# Mutating a minibinder against ribonuclease VapC

The target was ribonuclease VapC from Hyphomicrobiales.

Target sequence: MLLETTIISKFSPDKNEKPSDAVKAWFHEQGEADALYLSAITIAEVEKGMRSLHRRGVIERAKRLNAWLDFILESFGDRILNVDPIVARIAGAMEDMATAKGRHPRLGDVIIAATAKGYGLTVITENLKDFVPLGVAVDLPAVFKP

Starting binder: MTIAELFKKFLKNFSKIVPEDIGEPLQEFIDGVEFPDDIDLDEVKEIYEEFKEVLKENIDDDDDDEDDLFQLEFFFTYFFNRLKRMA

A model of the two together, with the target as the first chain:
Amino acid sequence: MLLETTIISKFSPDKNEKPSDAVKAWFHEQGEADALYLSAITIAEVEKGMRSLHRRGVIERAKRLNAWLDFILESFGDRILNVDPIVARIAGAMEDMATAKGRHPRLGDVIIAATAKGYGLTVITENLKDFVPLGVAVDLPAVFKP
Amino acid sequence: MTIAELFKKFLKNFSKIVPEDIGEPLQEFIDGVEFPDDIDLDEVKEIYEEFKEVLKENIDDDDDDEDDLFQLEFFFTYFFNRLKRMA
Repeated sequence: MLLETTIISKFSPDKNEKPSDAVKAWFHEQGEADALYLSAITIAEVEKGMRSLHRRGVIERAKRLNAWLDFILESFGDRILNVDPIVARIAGAMEDMATAKGRHPRLGDVIIAATAKGYGLTVITENLKDFVPLGVAVDLPAVFKP
Repeated sequence: MTIAELFKKFLKNFSKIVPEDIGEPLQEFIDGVEFPDDIDLDEVKEIYEEFKEVLKENIDDDDDDEDDLFQLEFFFTYFFNRLKRMA
């Protein structure tokens, strides 16, 4: 399964809301199965957020978010999937298909979806409406639903 | 980086993401432990369990501090699986 940024960010030190016990149990189960992947785009999105905090003068929060980013990098390692030329071609095809349907998806979402498709993974996201039109396998487990 | 260097960095980064009153005892533990260059996975797990006990001793029973223990356990599972693939 490929985790979209909002899902892994439930552990972020910058998050006000905590995951439920059911969400924690789901993560534990998937952790034991070694079933979780991240996109390199998630790393870029967290980095951008950290640098925005720093630029706005929220220095201590920026430091904690930077340490958390390093912690993710060290923990997941090769489970963080790159955007190679094969994924890039899939992303171009997905973006063209979405444009033909009158949609204007974020490039980051297109690349995340293309990464999942290229690796035969399901995207786990709270933003189903942004991913369903891209023609990728997408889900939100019941434990994440309000 | 070696397994020892990666593991020490993993523990240090966790100590930085928790509140300071929890992170300071964890950093003191890290500073007092040797990370041999030839550390094996059994030694990694032994040190991790000691580190986790220091965390438990310094958290309250409230829900906020229990999230730190859960995060440590979850991310260590992925980190240890990474180390197994390197060994």

Every structure and outcome here was computed, and nothing was measured in a binding experiment.

## 1. Binder positions 82 and 85

We began in helix 4, with valine in place of Arg82 and leucine in place of Arg85. On the target, Arg82 had hydrogen-bonded to the Glu74 backbone and touched Gly77, while Arg85 formed salt bridges with Asp34 and Asp78.

The modelled interface deteriorated sharply. Val82 only grazed the target, and Leu85 held no lasting contact. Short hydrocarbon side chains probably could not serve this acidic patch, though we cannot apportion the loss between them.

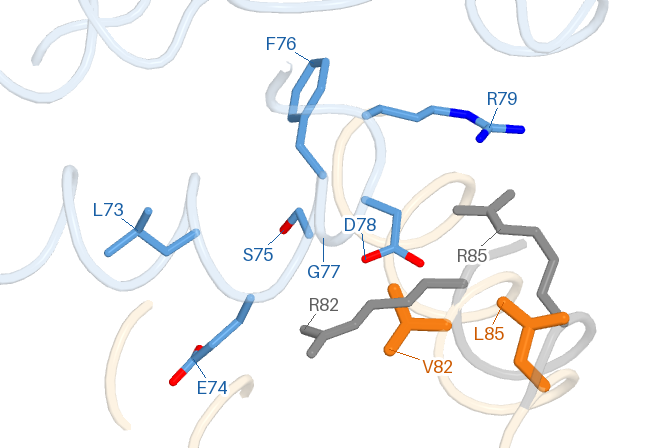
Valine and leucine in place of Arg82 and Arg85 near target Glu74, Gly77 and Asp78, with old side chains gray, new ones orange and target residues blue. Only one of the repeated predictions is pictured each time, with dashes for its possible hydrogen bonds; some don't hold up in repeat predictions, and the text doesn't count them.

## 2. Binder positions 64 and 70

This mutant had glutamate in place of Asp64, which had paired with target Lys18, and methionine in place of Phe70, which had rested against target Phe11, Lys24 and Phe27.

Together they were predicted to be harmful. Glu64 scarcely reached Lys18, and Met70 kept only Lys24. Losing either the salt bridge or the aromatic packing could have been responsible.

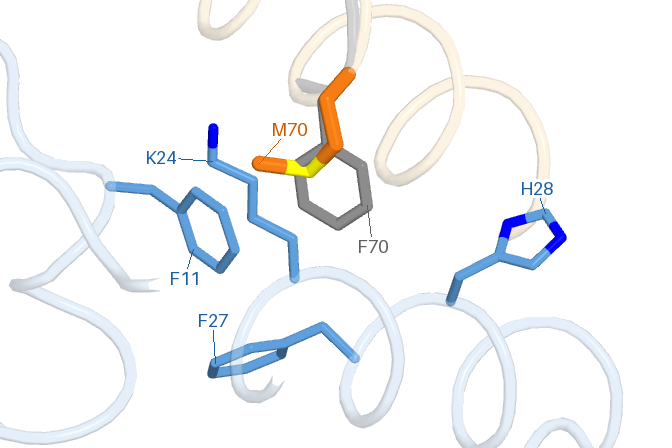
Methionine in place of Phe70, with target Phe11, Lys24 and Phe27.

## 3. Binder position 74

Next came serine in place of Phe74, a helix 4 residue nestled among target Phe11, Phe27, Leu36 and Phe76.

The modelled interface improved, and this mutant became the incumbent. Ser74 still touched Phe27 and added a hydrogen bond to target His28. Some contacts elsewhere disappeared, but binder Phe75 now reached target Phe27, and binder Thr77 reached target Glu32. Perhaps the smaller side chain let the helix settle differently.

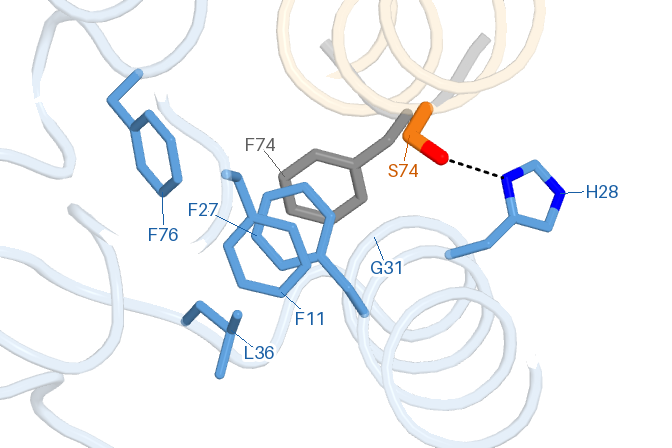
Serine in place of Phe74, with target Phe11, Phe27, His28, Leu36 and Phe76.

## 4. Binder position 70

With Ser74 carried forward, we tried leucine in place of Phe70, whose ring lay against target Phe11, Lys24 and Phe27.

The mutation was predicted to be harmful. Like methionine, leucine retained Lys24 but lost both phenylalanines. Hydrophobicity alone seemed insufficient, and bridging those rings probably took a broad, flat side chain.

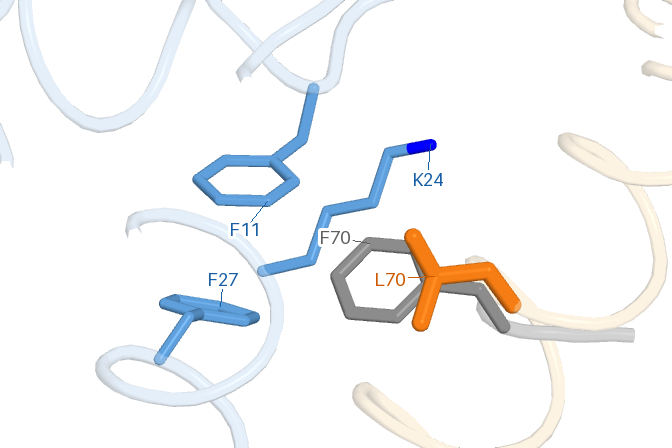
Leucine in place of Phe70, with target Phe11, Lys24 and Phe27.

## 5. Binder position 71

Here we put methionine in place of Gln71, which in the incumbent hydrogen-bonded to the backbone of target Phe11.

The modelled interface held level, so glutamine stayed. Met71 gave up the bond and leaned on target Trp68 and Phe71, plausibly an even trade.

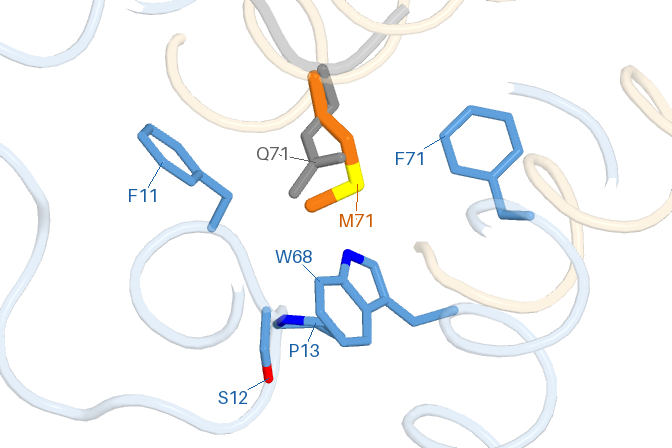
Methionine in place of Gln71, with target Phe11, Trp68 and Phe71.

## 6. Binder position 78

Then came threonine in place of Tyr78. The tyrosine had hydrogen-bonded to the backbone of target Phe27 and Gly31, and also touched Gln30, Leu36, Ser75 and Phe76.

This was predicted to be harmless, but brought no gain. Thr78 contacted only target Phe76, while binder Gln71 and Phe75 found additional packing. Tyrosine's wide reach was apparently dispensable.

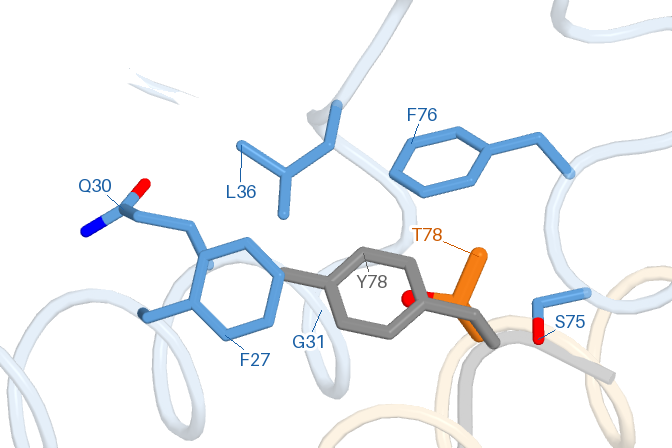
Threonine in place of Tyr78, with target Phe27, Gly31, Leu36 and Phe76.

## 7. Binder position 17

In helix 1, we tried leucine in place of Ile17, which touched target Pro13, Ala67, Trp68 and Phe71 and made a backbone hydrogen bond to Arg64.

Little changed in the prediction, and the incumbent stood. Leu17 lost Ala67 and Arg64 but kept the rest, suggesting that either isomer could cover the aromatic surface.

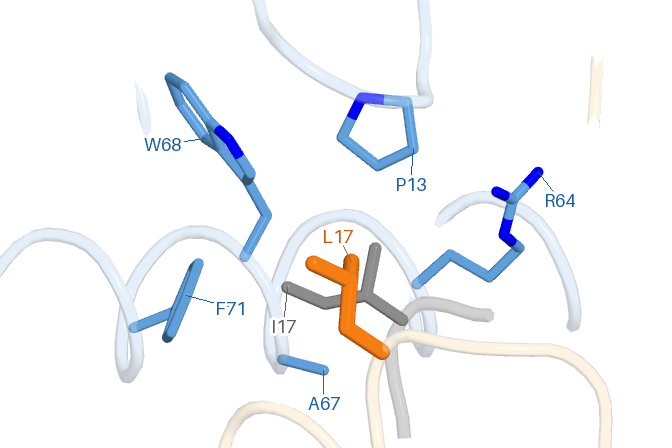
Leucine in place of Ile17, with target Pro13, Ala67, Trp68 and Phe71.

## 8. Binder position 78

This mutant carried isoleucine in place of Tyr78, the ring that stretched from target Phe27 and Gly31 across to Phe76.

The mutation was predicted to be helpful and joined Ser74 in the incumbent. Ile78 packed against both Phe27 and Phe76, where threonine had reached only Phe76. A compact, wholly nonpolar side chain may have suited those rings better than bulky tyrosine or small, polar threonine.

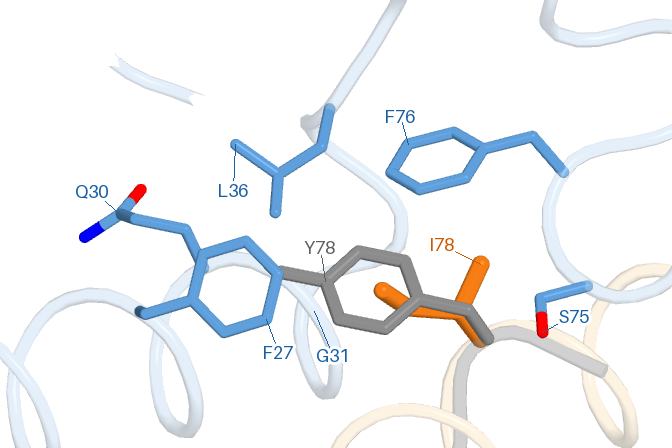
Isoleucine in place of Tyr78, with target Phe27 and Phe76.

## 9. Binder positions 6 and 13

Helix 1 received histidine in place of Leu6 and leucine in place of Asn13. Leu6 had just brushed target Glu74. Asn13 had touched target Asp70 and Phe71, hydrogen-bonding to the Asp70 backbone.

The modelled interface improved, and both mutations were carried forward. His6 hydrogen-bonded to Glu74, while Leu13 lay across Asp70, Phe71 and Glu74. A polar partner for the carboxylate and nonpolar cover for the ring both made chemical sense, but neither was tested alone.

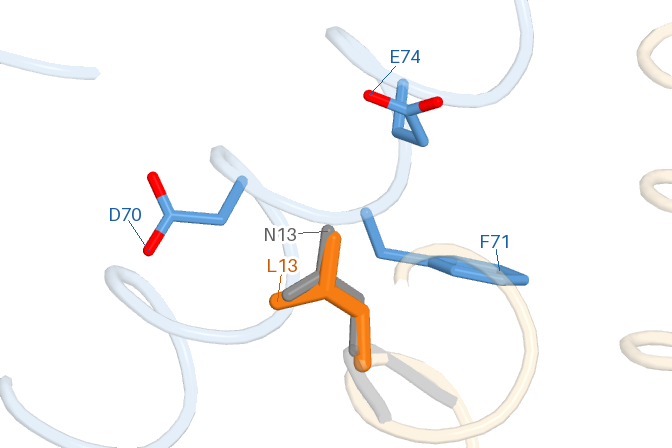
Leucine in place of Asn13, with target Asp70, Phe71 and Glu74.

## 10. Binder position 9

Nearby, we put arginine in place of Lys9, which formed a salt bridge with target Glu74.

The swap was predicted to be harmless and was not retained. Arg9 made the same bridge, so the positive charge probably mattered more than its shape.

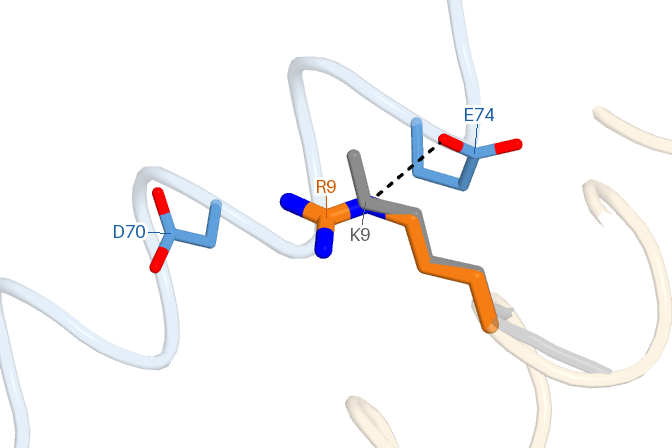
Arginine in place of Lys9, with target Asp70 and Glu74.

## 11. Binder position 50

In helix 3, we tried glutamine in place of Glu50, which had no persistent contact with the target.

The modelled interface was essentially unchanged, as was the incumbent. Gln50 also stayed clear of the target, presumably too distant for the lost charge to matter.

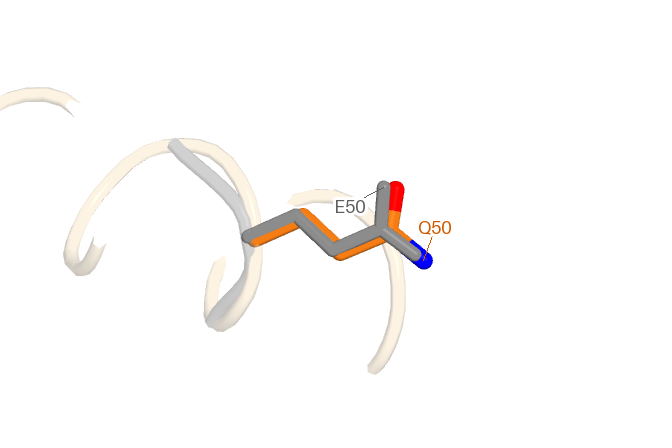
Glutamine in place of Glu50, with no target residue near enough to draw.

## 12. Binder position 77

Back in helix 4 came serine in place of Thr77, which rested on target Glu32.

The prediction was neutral, and threonine remained. Ser77 kept that contact, so the methyl group seemed unnecessary. Binder Ile78 now touched target Gly31 and binder Asn81 bonded to the Glu32 backbone, without evident benefit.

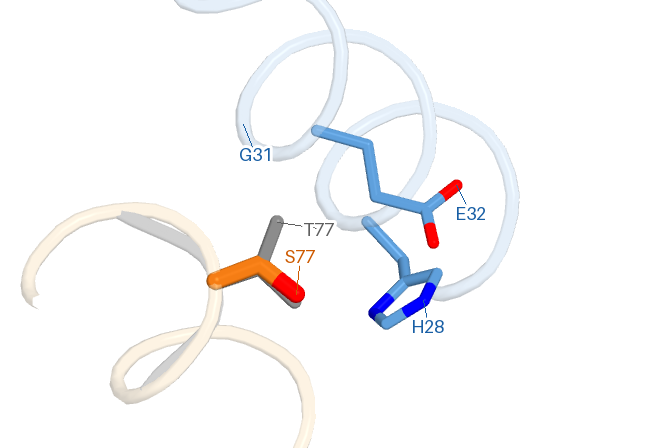
Serine in place of Thr77, with target His28, Gly31 and Glu32.

## 13. Binder position 67

We next put glutamine in place of Asp67, whose carboxylate paired with target Lys18 and Lys24.

Removing the charge was predicted to be harmless, though no advance on the incumbent. Gln67 still touched Lys18 and hydrogen-bonded to Lys24, which may have compensated for the salt bridges.

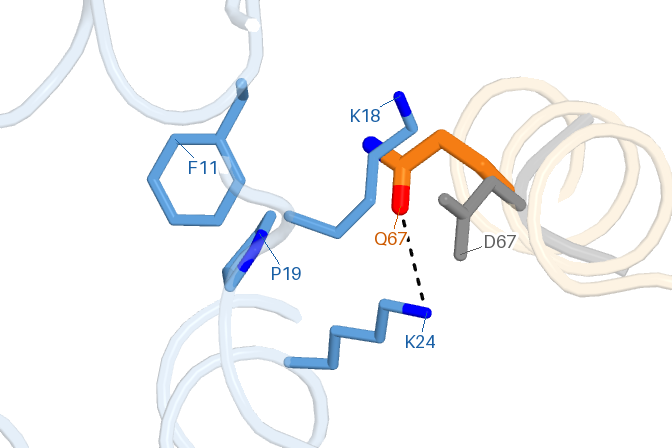
Glutamine in place of Asp67, with target Lys18 and Lys24.

## 14. Binder position 77

This mutant had alanine in place of Thr77, the neighbor of target Glu32.

The modelled interface neither improved nor deteriorated, and we kept threonine. Ala77 touched Glu32 too, and the surrounding contacts shifted as they had with serine. Evidently the hydroxyl was also optional.

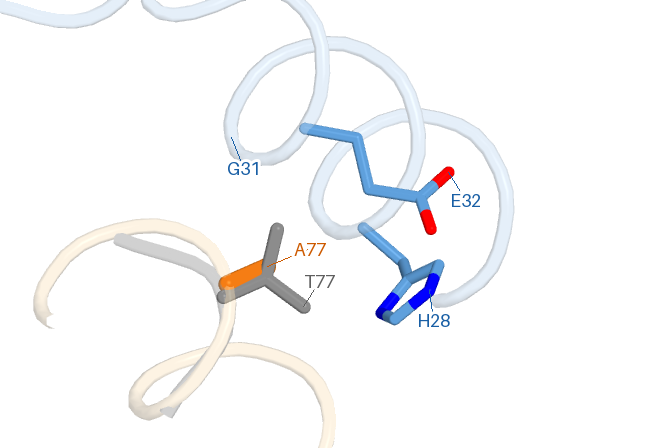
Alanine in place of Thr77, with target His28, Gly31 and Glu32.

## 15. Binder position 71

On the updated incumbent, we revisited methionine in place of Gln71, which still bonded to the backbone of target Phe11.

It was again predicted to be harmless and was set aside. This time Met71 merely skimmed target Phe11, Trp68 and Phe71, suggesting that the glutamine's bond contributed little.

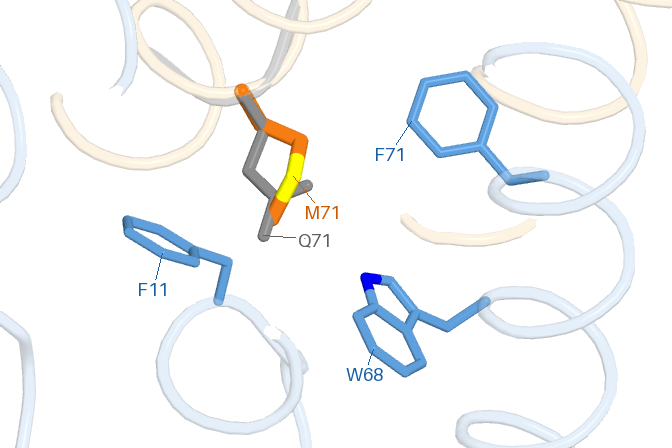
Methionine in place of Gln71, with target Phe11, Trp68 and Phe71.

## 16. Binder position 64

Now we tested, by itself, glutamate in place of Asp64, the salt-bridge partner of target Lys18.

The modelled interface was about as good as before, and the incumbent held. Glu64 made no stable contact, so the bridge looked expendable. That pointed to Met70 as the likelier cause of the second mutant's setback.

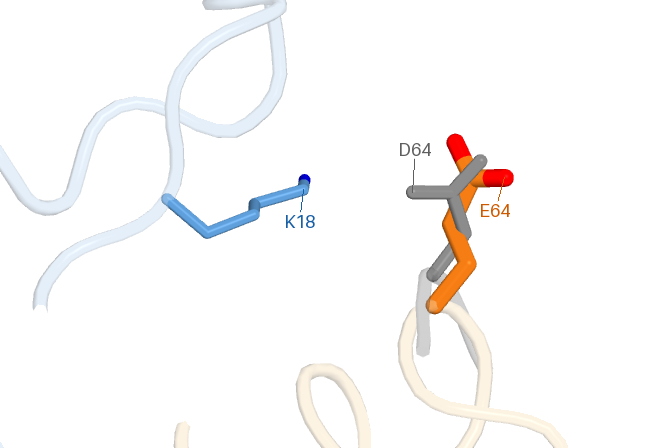
Glutamate in place of Asp64, with target Lys18.

## 17. Binder position 73

Further along helix 4, we put alanine in place of Glu73, which only grazed target His28.

The mutation was predicted to make no real difference and was dropped. Ala73 was equally peripheral, so there had probably been little to lose.

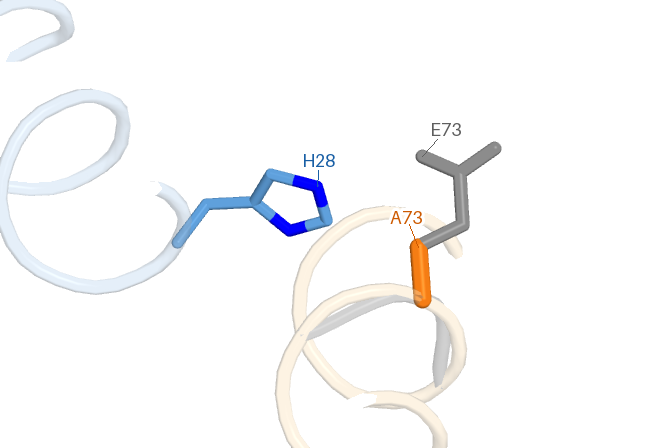
Alanine in place of Glu73, with target His28.

## 18. Binder position 73

Lysine in place of Glu73 reversed the charge at that same glancing contact with target His28.

This too was predicted to be harmless, leaving the incumbent in place. Lys73 hardly met His28, and the site seemed indifferent to charge.

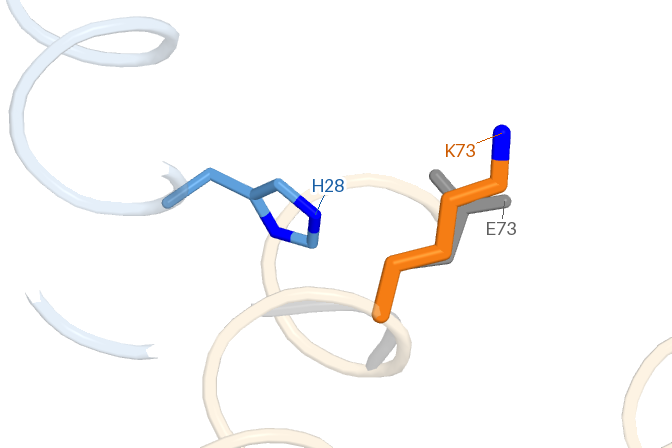
Lysine in place of Glu73, with target His28.

## 19. Binder position 14

In helix 1, we tried leucine in place of Phe14, which packed against target Phe71.

The modelled interface came out about even, so phenylalanine stayed. Leu14 preserved the contact, suggesting that a ring was not essential here. Binder Phe70 slipped off target Phe11 and Phe27, and the contacts did not clearly explain why that was tolerated.

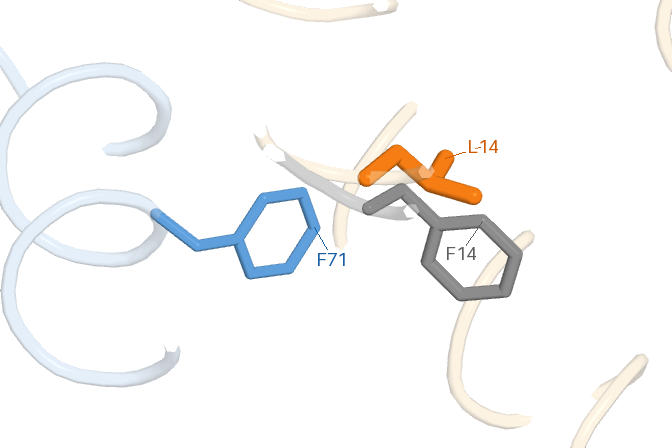
Leucine in place of Phe14, with target Phe71.

## The resulting design

The best design was the ninth mutant, carrying His6, Leu13, Ser74 and Ile78. Its interface was modelled with confidence and was greatly improved over the start.

Final binder: MTIAEHFKKFLKLFSKIVPEDIGEPLQEFIDGVEFPDDIDLDEVKEIYEEFKEVLKENIDDDDDDEDDLFQLESFFTIFFNRLKRMA

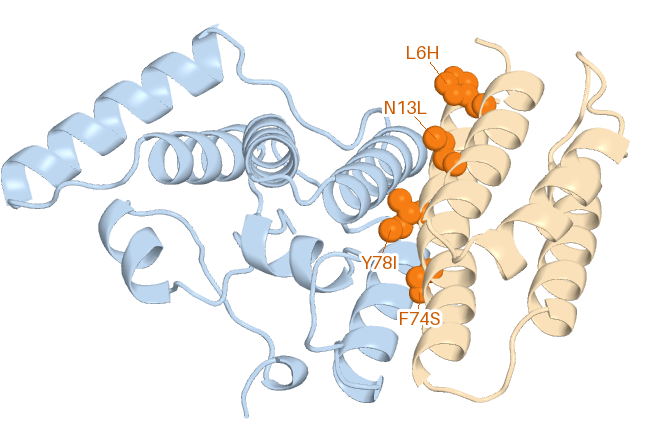
The final complex, with the target pale blue, the binder pale orange and side chains that differ from the start as orange spheres.

## What this target wanted from a binder

The predictions favored nonpolar cover for the target's aromatic residues. Binder Phe10, Leu13, Phe14 and Ile17 gathered around target Phe71, with leucine acceptable at 14 and 17. In helix 4, binder Phe70, Phe75 and Ile78 together covered target Phe11, Phe27 and Phe76. Position 70 did best with its ring, but bigger was not always better: the models preferred isoleucine to tyrosine at 78, and a small hydrogen-bonding serine to phenylalanine at 74, beside target His28.

Around this core, the favored design met acidic residues with polar or basic ones. Binder His6, Lys9 and Arg82 engaged target Glu74, and binder Arg85 paired with target Asp34 and Asp78. Binder positions 50, 64, 67, 71, 73 and 77 tolerated the substitutions tried, without gain.

The changes to avoid, by these predictions, were an aliphatic side chain at binder position 70 and, above all, exchanging both Arg82 and Arg85 for short hydrophobic residues.